# Side-chain changes in a nanobody directed at a DUF2283 protein

The nanobody covered a surface built mainly of strands and bordered by loops, where charged and hydrophobic side chains lay close together. This surface belonged to a DUF2283 domain-containing protein from a Candidatus Pacearchaeota archaeon. All structures and binding effects described here came from computational prediction, not laboratory testing.

Target sequence: MIKNETFMYDKDLDRLMIFNKLKADEKVYGSVNILNLTLDITTKNRIANIEIRDISEYLKSIDKDPTILNNMNSAKISIVQVRGGFLIQIVLAGLNKIEKIPYTIPTEEKILITA

Starting binder: QVQLQESGGGLVQPGGSLRLSCIASGRTDITAVMGWFRQVPGKERTFVSGIRIFSGSTYYVNSVKGRFTISRDRAKNTVYLQMNSLKPEDTAVYYCAAYAYGGEDEYWGQGTQVTVSS

Computed backbone of the complex, before any changes:
């Protein structure tokens, strides 16, 4: 599991980006768009950048506190390979608060994805 | 390094149209997002529009939605901004920007003047 704490929240667009730098000889070859999430997949089976659109509205819709977006000091992802896809959990942390946003990504089997 | 070259600015009447182009060269394979910012003298650059290069997803500031269209041609390493229904408040220097994966490296063009005046 790779931890990535580099992120940006754009309040005007209501968009959270979680950044992941490409490694040497690594290229993006695919993209996944599911619900309000878009991510790029690399030739090393990693997730490069994650974009989450309408995130304050999405947090409300799953009964999470959108005010965490105003005071974040950490945005991380974790990935678990499951049958038929993988589970991404976006973990937002700010002063005295943690919110977790799960996404299940369906794929064909035998794809191993790391962050 | 990524180098950016803008073109397409000019003088146009209110209600008119312009198409800006931005050609990227160098390490274009590391570029995650390209887009346009604009700057009025004495103010900071402000976001106009962006496009995620691989997926094609687009973003717009509210004041240009429905009037401006960003697009890209990956084979030519070029991003376009079609500006329709131009207003005097769109007058600015327009800068192309590119952002590498990882969020730290940003690259800028030299800017192109857009003037909307009757």
């Amino acid at each position: 599991m790779i931890k990535n704490e580099t992120f940006m929240y754009d309040k005007d667009l209501d968009r959270l980006m979680i950044f992941n730098k490409l490694k040497a000889d690594e290229k993006v070859y695919g993209s996944v768009n599911i619900l309000n999430l878009t991510l790029d997949i690399t030739t090393k089976n990693r997730i490069a950048n994650i974009e989450i659109r309408d995130i304050s509205e999405y947090l409300k819709s799953i009964d999470k506190d959108p005010t965490i977006l105003n005071n974040m000091n950490s945005a991380k992802i974790s990935i678990v390979q499951v049958r038929g896809g993988f589970l991404i959990q976006i973990v937002l942390a700010g002063l005295n608060k943690i919110e977790k946003i799960p996404y299940t990504i369906p794929t064909e089997e035998k794809i191993l994805i790391t962050a | 390094q990524v180098q950016l070259q803008e073109s397409g600015g000019g003088l146009v009447q209110p209600g008119g149209s312009l198409r800006l182009s931005c050609i990227a060269s160098g390490r274009t394979d590391i570029t995650a997002v390209m887009g346009w910012f604009r700057q009025v003298p004495g103010k900071e650059r402000t976001f106009v529009s962006g496009i995620r290069i691989f997926s094609g997803s687009t973003y717009y500031v509210n004041s240009v939605k429905g009037r401006f269209t960003i697009s890209r041609d990956r084979a030519k390493n070029t991003v376009y901004l079609q500006m329709n229904s131009l207003k005097p408040e769109d007058t600015a220097v327009y800068y192309c920007a590119a952002y590498a994966y990882g969020g730290e490296d940003e690259y800028w063009g030299q800017g192109t003047q857009v003037t909307v005046s009757s």

Numbering ran sequentially along each chain, without an antibody scheme. In the binder's CDR2, Arg52 formed a salt bridge with target Asp40, Phe54 lay against target residues 28 to 31, and Tyr59 hydrogen-bonded to target Glu51. Tyr101 in CDR3 also engaged target Asp40, and framework Phe47 met target Leu13. Every change was made in the binder and judged against the parent, the best design up to that point.

## Methionine 34 to valine, arginine 52 to threonine, phenylalanine 54 to arginine

In this variant, the predicted hold on the target was far weaker, and no reliable complex emerged. Met34 in CDR1 had made no lasting contact, but threonine could not replace Arg52's salt bridge, and Phe54's aromatic surface was also gone.

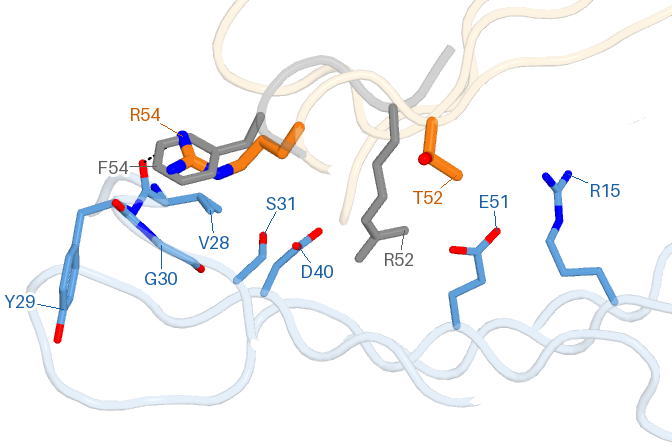
Binder changes to Arg54 and Thr52 near target Val28 and Asp40, with old side chains gray, new ones orange and target residues blue. Dashes in these pictures mark polar contacts in a single prediction; a bond that most other predictions lack is treated as absent in the text.

## Isoleucine 30 to aspartate, tyrosine 59 to phenylalanine, glycine 102 to methionine

This design was dropped: it was predicted to bind worse, with an uncertain placement. Phenylalanine lacked the hydroxyl that Tyr59 offered target Glu51. The other two positions had only grazed the target, though either change could have contributed.

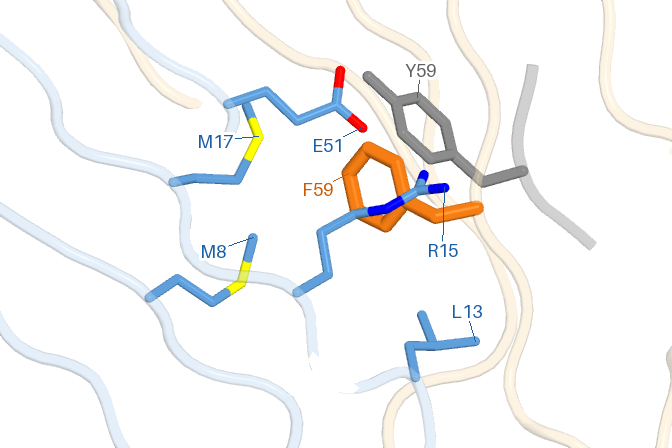
The binder's change to Phe59, with target Arg15 and Glu51.

## Alanine 32 to leucine, valine 33 to tyrosine

Carrying these CDR1 changes, the design was predicted to bind more strongly and became the parent. Ala32 had just reached target Asn49, and Val33 had no consistent partner. Leu32 now rested against target Phe19 and Asn49, and Tyr33 against target Arg15. The larger side chains probably filled unused space together.

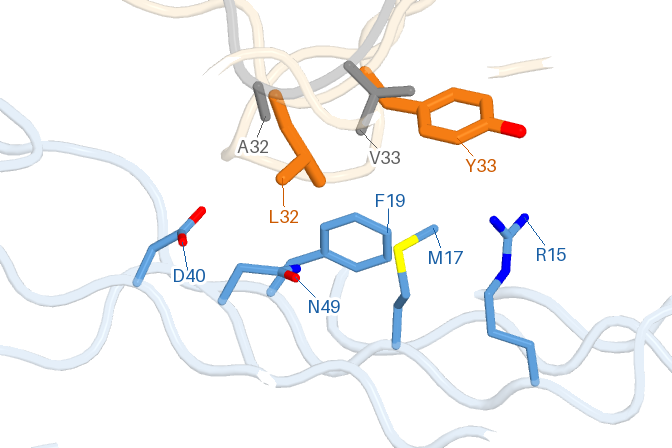
Binder changes to Leu32 and Tyr33, with target Arg15, Phe19 and Asn49.

## Leucine 32 to aspartate, phenylalanine 54 to arginine, glycine 103 to arginine

Versus the parent, this design was predicted to bind far worse and had no dependable orientation. Charges replaced the nonpolar groups that had met target Phe19 and Val28, probably a poor exchange. Arginine also added bulk where Gly103 in CDR3 had skimmed the surface.

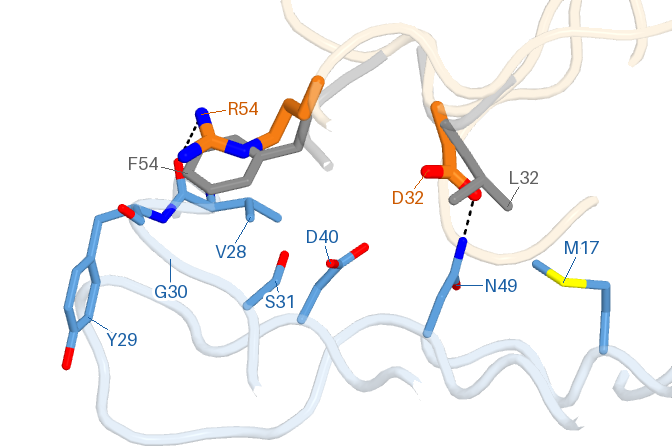
Binder changes to Arg54 and Asp32, with target Val28 and Asn49.

## Tyrosine 33 to valine, phenylalanine 54 to arginine

In this variant, the modelled association was weaker than in the parent. Val33 lost the contact with target Arg15. Arg54 gave up target Gly30 but kept Val28 and hydrogen-bonded to the target's Tyr29 backbone, so arginine here did not itself prevent docking.

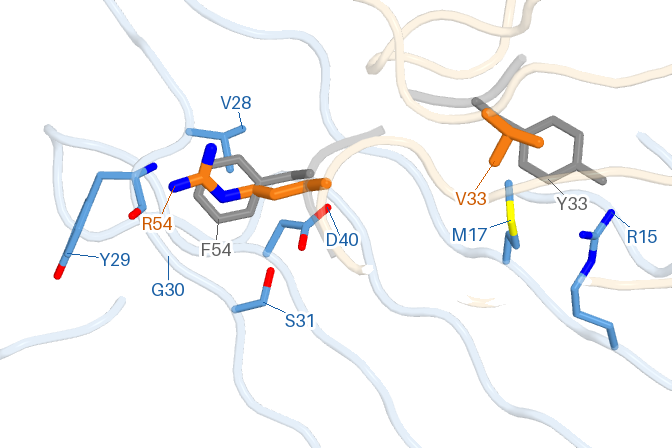
Binder changes to Arg54 and Val33, with target Arg15, Val28 and Tyr29.

## Tyrosine 59 to alanine, tyrosine 101 to serine

These changes greatly impaired predicted binding and left the complex unresolved. Tyr59 had covered target Arg15, Glu51 and Arg53, while Tyr101 had nestled among target Leu22, Val28, Ala48 and Asn49. Small side chains probably replaced neither the rings nor their hydrogen bonds.

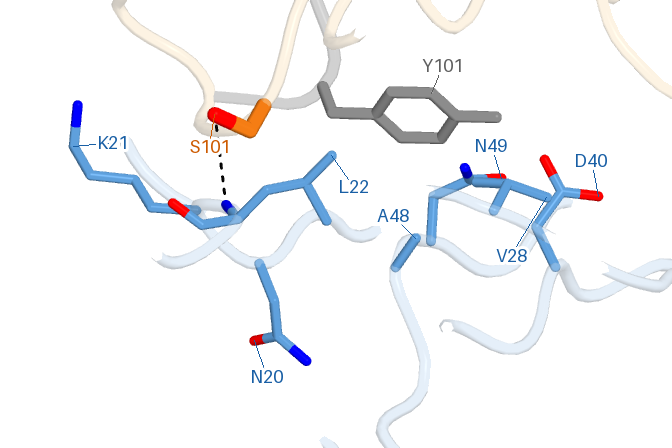
The binder's change to Ser101, with target Leu22, Val28 and Asp40.

## Phenylalanine 54 to methionine, tyrosine 59 to glutamate, glycine 103 to asparagine

In this variant, the computed hold was far weaker, with no credible docking. A flexible chain replaced the ring beside target Val28, an acid replaced the hydrogen-bond donor to target Glu51, and position 103 lost glycine's backbone freedom. Their effects could not be separated.

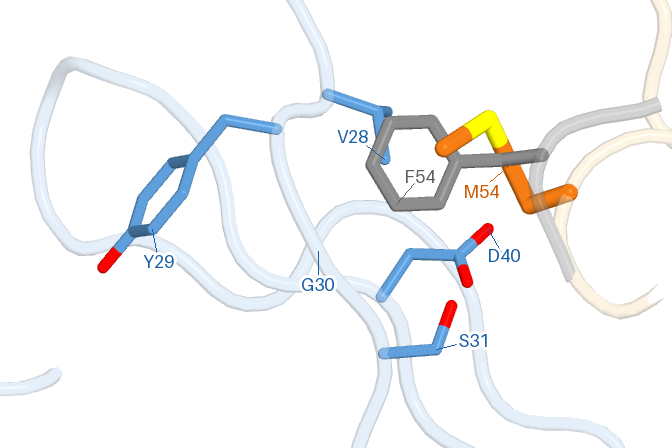
The binder's change to Met54, with target Val28, Tyr29 and Gly30.

## Leucine 32 to glycine, arginine 52 to threonine

This design was discarded, as it was predicted to bind far worse and could not be placed reliably. Shortening both side chains presumably removed Leu32's contact with target Phe19 and Arg52's bonds to target Asp40 and Asn49.

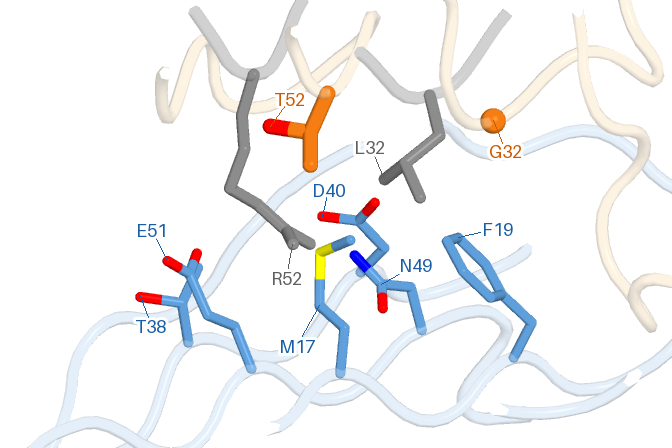
Binder changes to Thr52 and Gly32, with target Phe19, Asp40 and Asn49.

## Aspartate 29 to asparagine, tyrosine 101 to isoleucine, glutamate 104 to valine

With these changes, the design was expected to be a far weaker binder, its position undefined. Asp29 had only brushed target Leu22. Removing Glu104's charge beside target Glu5 might have eased repulsion, but isoleucine lacked Tyr101's ring and could not hydrogen-bond to target Asp40.

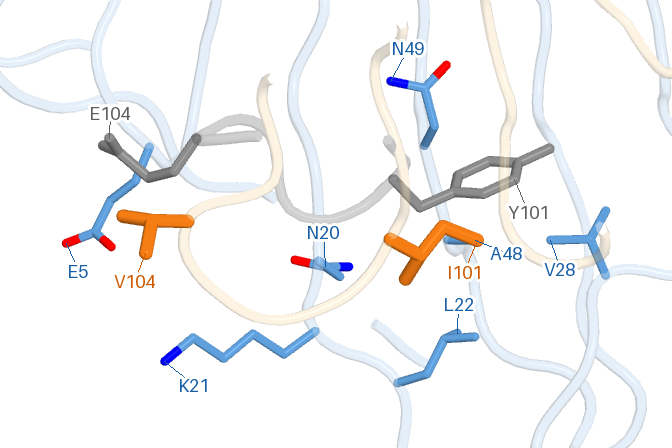
Binder changes to Ile101 and Val104, with target Glu5, Leu22 and Val28.

## Leucine 32 to tryptophan, alanine 100 to leucine

Versus the parent, this design was predicted to bind about equally well and was not adopted. Trp32 traded target Phe19 for Met17, while position 100 in CDR3 stayed peripheral. The binder's Gly102 backbone gained a hydrogen bond to target Asn49, but Tyr33 lost target Arg15. Gains and losses apparently balanced.

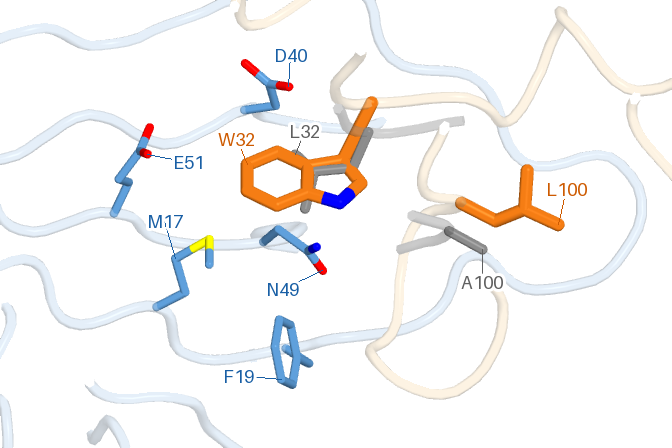
Binder changes to Trp32 and Leu100, with target Met17, Phe19 and Asn49.

## Isoleucine 30 to leucine, leucine 32 to tyrosine, tyrosine 59 to arginine

In this variant, the predicted interaction was weaker than the parent's. Leu30 remained marginal, and Tyr32 shifted from target Phe19 to Met17, as tryptophan had. Arg59 reached the target's Leu13 backbone but lost tyrosine's contacts, possibly repelled by target Arg15 and Arg53.

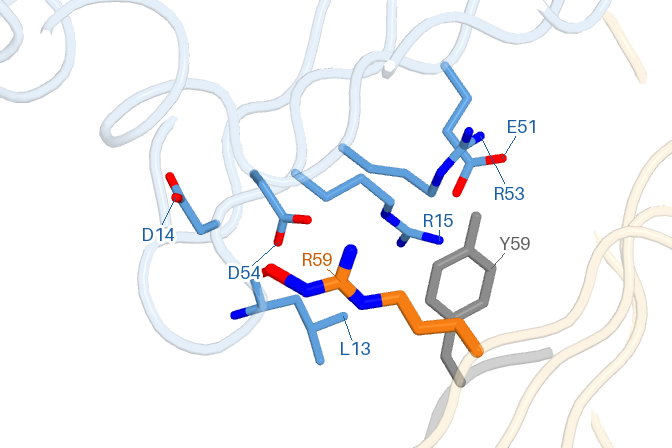
The binder's change to Arg59, with target Leu13, Arg15, Glu51 and Arg53.

## Arginine 52 to threonine, phenylalanine 54 to arginine, serine 55 to threonine

These CDR2 changes sharply reduced predicted binding and gave no trustworthy complex. Ser55 had only skirted target Ser31 and Thr38. The loss of Arg52's salt bridge, common to every Thr52 variant, was a plausible cause, alongside the missing Phe54 ring.

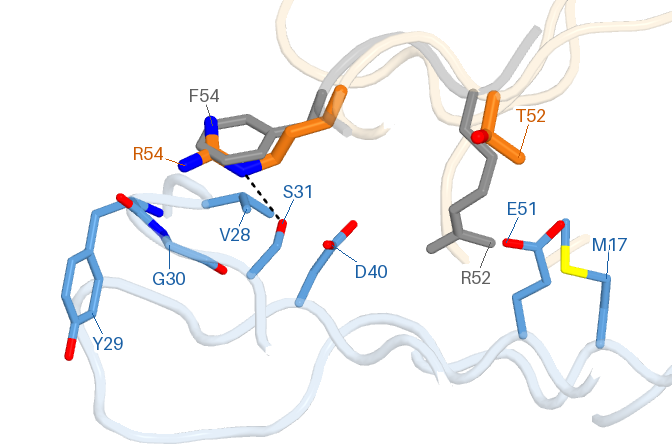
Binder changes to Arg54 and Thr52, with target Val28, Asp40 and Glu51.

## Leucine 32 to glycine, phenylalanine 54 to arginine, glycine 103 to arginine

In this variant, the modelled grip was far weaker and the orientation unsettled. Glycine offered target Phe19 no side chain, and Arg103 may have crowded the target's Lys3, Glu5 and Phe19. Having docked in another design, Arg54 was unlikely to be the whole explanation.

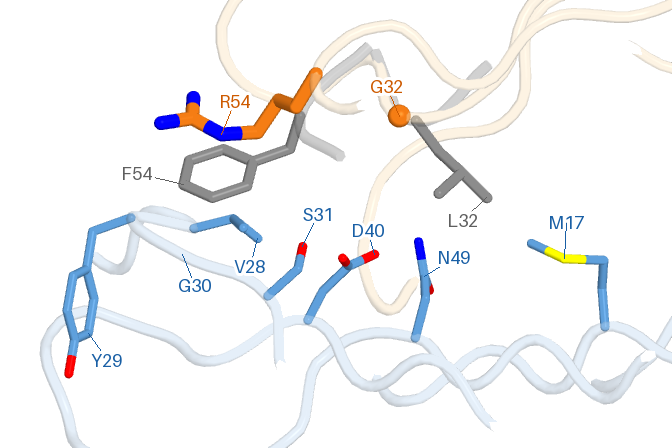
Binder changes to Arg54 and Gly32, with target Val28 and Asn49.

## Isoleucine 30 to leucine, phenylalanine 54 to histidine, glycine 102 to aspartate

This design was kept as the new parent, with better predicted binding. Leu30 still only grazed target Leu22, and His54 retained just target Val28. Asp102 in CDR3 settled against target Lys21, a complementary charge. Elsewhere, the binder's Ser55 backbone hydrogen-bonded to target Ser31, and Tyr99 met target Phe19. No single change could be credited.

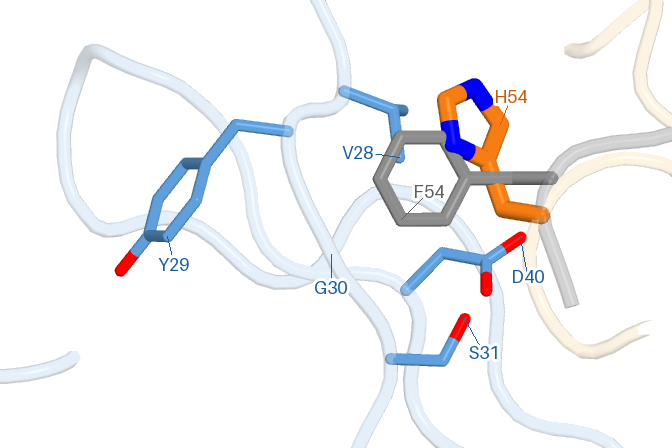
The binder's change to His54, with target Val28, Tyr29 and Gly30.

## Tyrosine 59 to glutamate, alanine 100 to proline, tyrosine 101 to tryptophan

Carrying these changes, the design was predicted to be far weaker than the parent and lacked a convincing binding mode. Tryptophan was bulkier than Tyr101 and had no hydroxyl for target Asp40, while proline may have distorted CDR3. Glu59's contribution remained unclear.

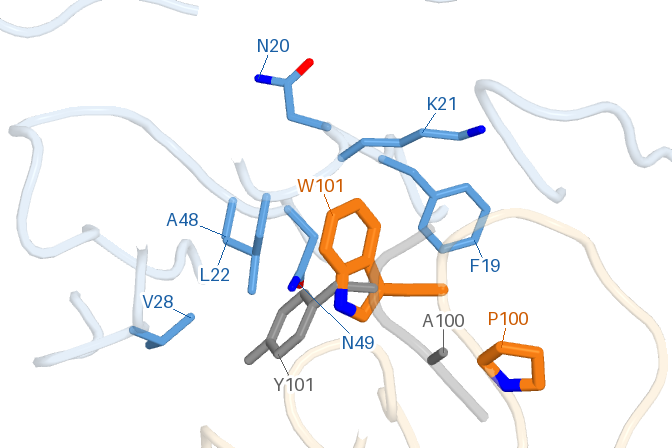
Binder changes to Trp101 and Pro100, with target Phe19, Leu22 and Val28.

## Arginine 27 to lysine, tyrosine 59 to aspartate, alanine 100 to glycine

Versus the parent, this design was predicted to bind better, and it was carried forward. Position 27 in CDR1 stayed clear of the target, and position 100 remained marginal. Asp59 exchanged tyrosine's hydrogen bond for salt bridges with target Arg15 and Arg53. These probably outweighed its closeness to the like-charged target Glu51, although the change was not tested alone.

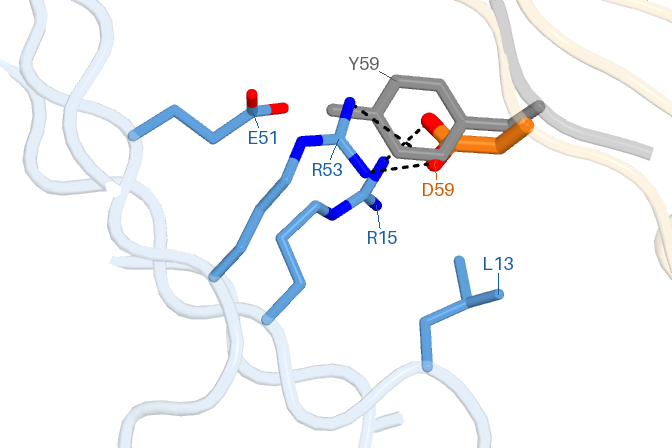
The binder's change to Asp59, with target Arg15, Glu51 and Arg53.

## Tyrosine 33 to lysine, arginine 52 to asparagine, glycine 103 to alanine

In this variant, the computed association was far weaker than the parent's. Tyr33 had hydrogen-bonded to target Arg15, whereas Lys33 paired with target Glu51 but brought positive charge near the target's Arg15 and Arg53. Asn52 bonded to target Glu51 but lost Asp40 and Asn49. Ala103 gave up a backbone hydrogen bond with target Glu5. The new contacts apparently could not compensate.

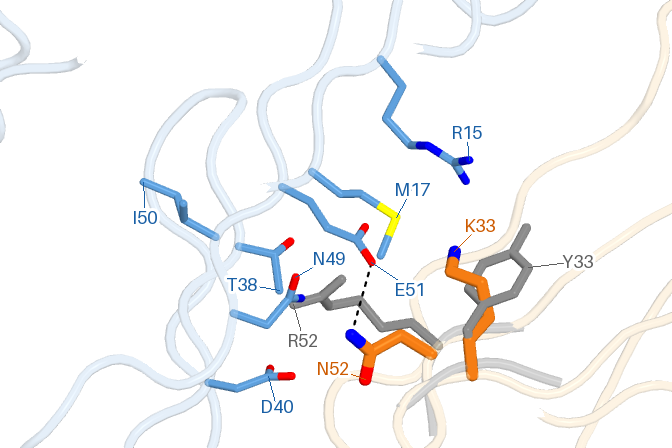
Binder changes to Asn52 and Lys33, with target Arg15, Asp40 and Glu51.

## Tyrosine 33 to phenylalanine, serine 57 to isoleucine

These changes impaired predicted binding. Phe33 lost the hydrogen bond to target Arg15 and the contact with target Met17, suggesting that the hydroxyl mattered. In CDR2, Ser57 had lightly touched target Glu51 and Arg53, whereas Ile57 met target Asn33, evidently without making up the loss.

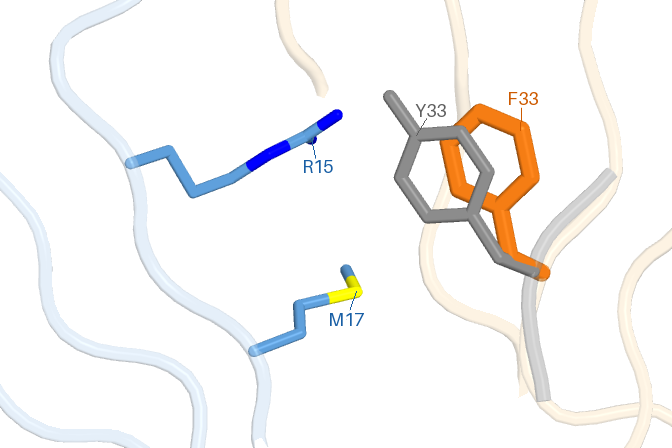
The binder's change to Phe33, with target Arg15 and Met17.

## The final design and the target's preferences

The best design carried Lys27, Leu30, Leu32, Tyr33, His54, Asp59, Gly100 and Asp102. It was predicted to bind far better than the starting nanobody, with a confidently modelled interface.

Final binder: QVQLQESGGGLVQPGGSLRLSCIASGKTDLTLYMGWFRQVPGKERTFVSGIRIHSGSTDYVNSVKGRFTISRDRAKNTVYLQMNSLKPEDTAVYYCAAYGYDGEDEYWGQGTQVTVSS

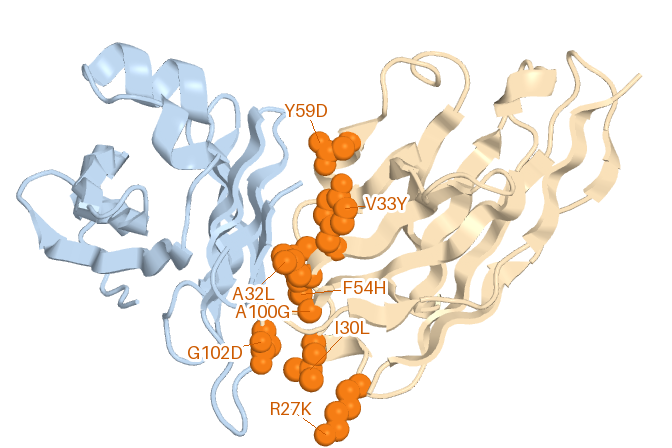
The final complex, with the target pale blue, the binder pale orange and side chains differing from the start as orange spheres.

The predictions favored keeping binder Arg52 and Tyr101, which both engaged target Asp40; every design replacing either fared far worse. They favored leucine at 32 against target Phe19, though tryptophan was tolerated, and tyrosine at 33 for target Arg15 and Met17. Aspartate suited position 59, between target Arg15 and Arg53, and position 102, beside target Lys21. Histidine sufficed at 54 against target Val28, and glycine at 103 allowed backbone pairing with target Glu5. The unchanged Phe47 and Glu106 met target Leu13 and Lys3, respectively.

Because changes came in groups, these preferences were inferences. The predictions argued against positive charge at binder positions 33 and 59, glycine or aspartate at 32, larger residues at 103, and removal of the hydroxyl at 33 or 101.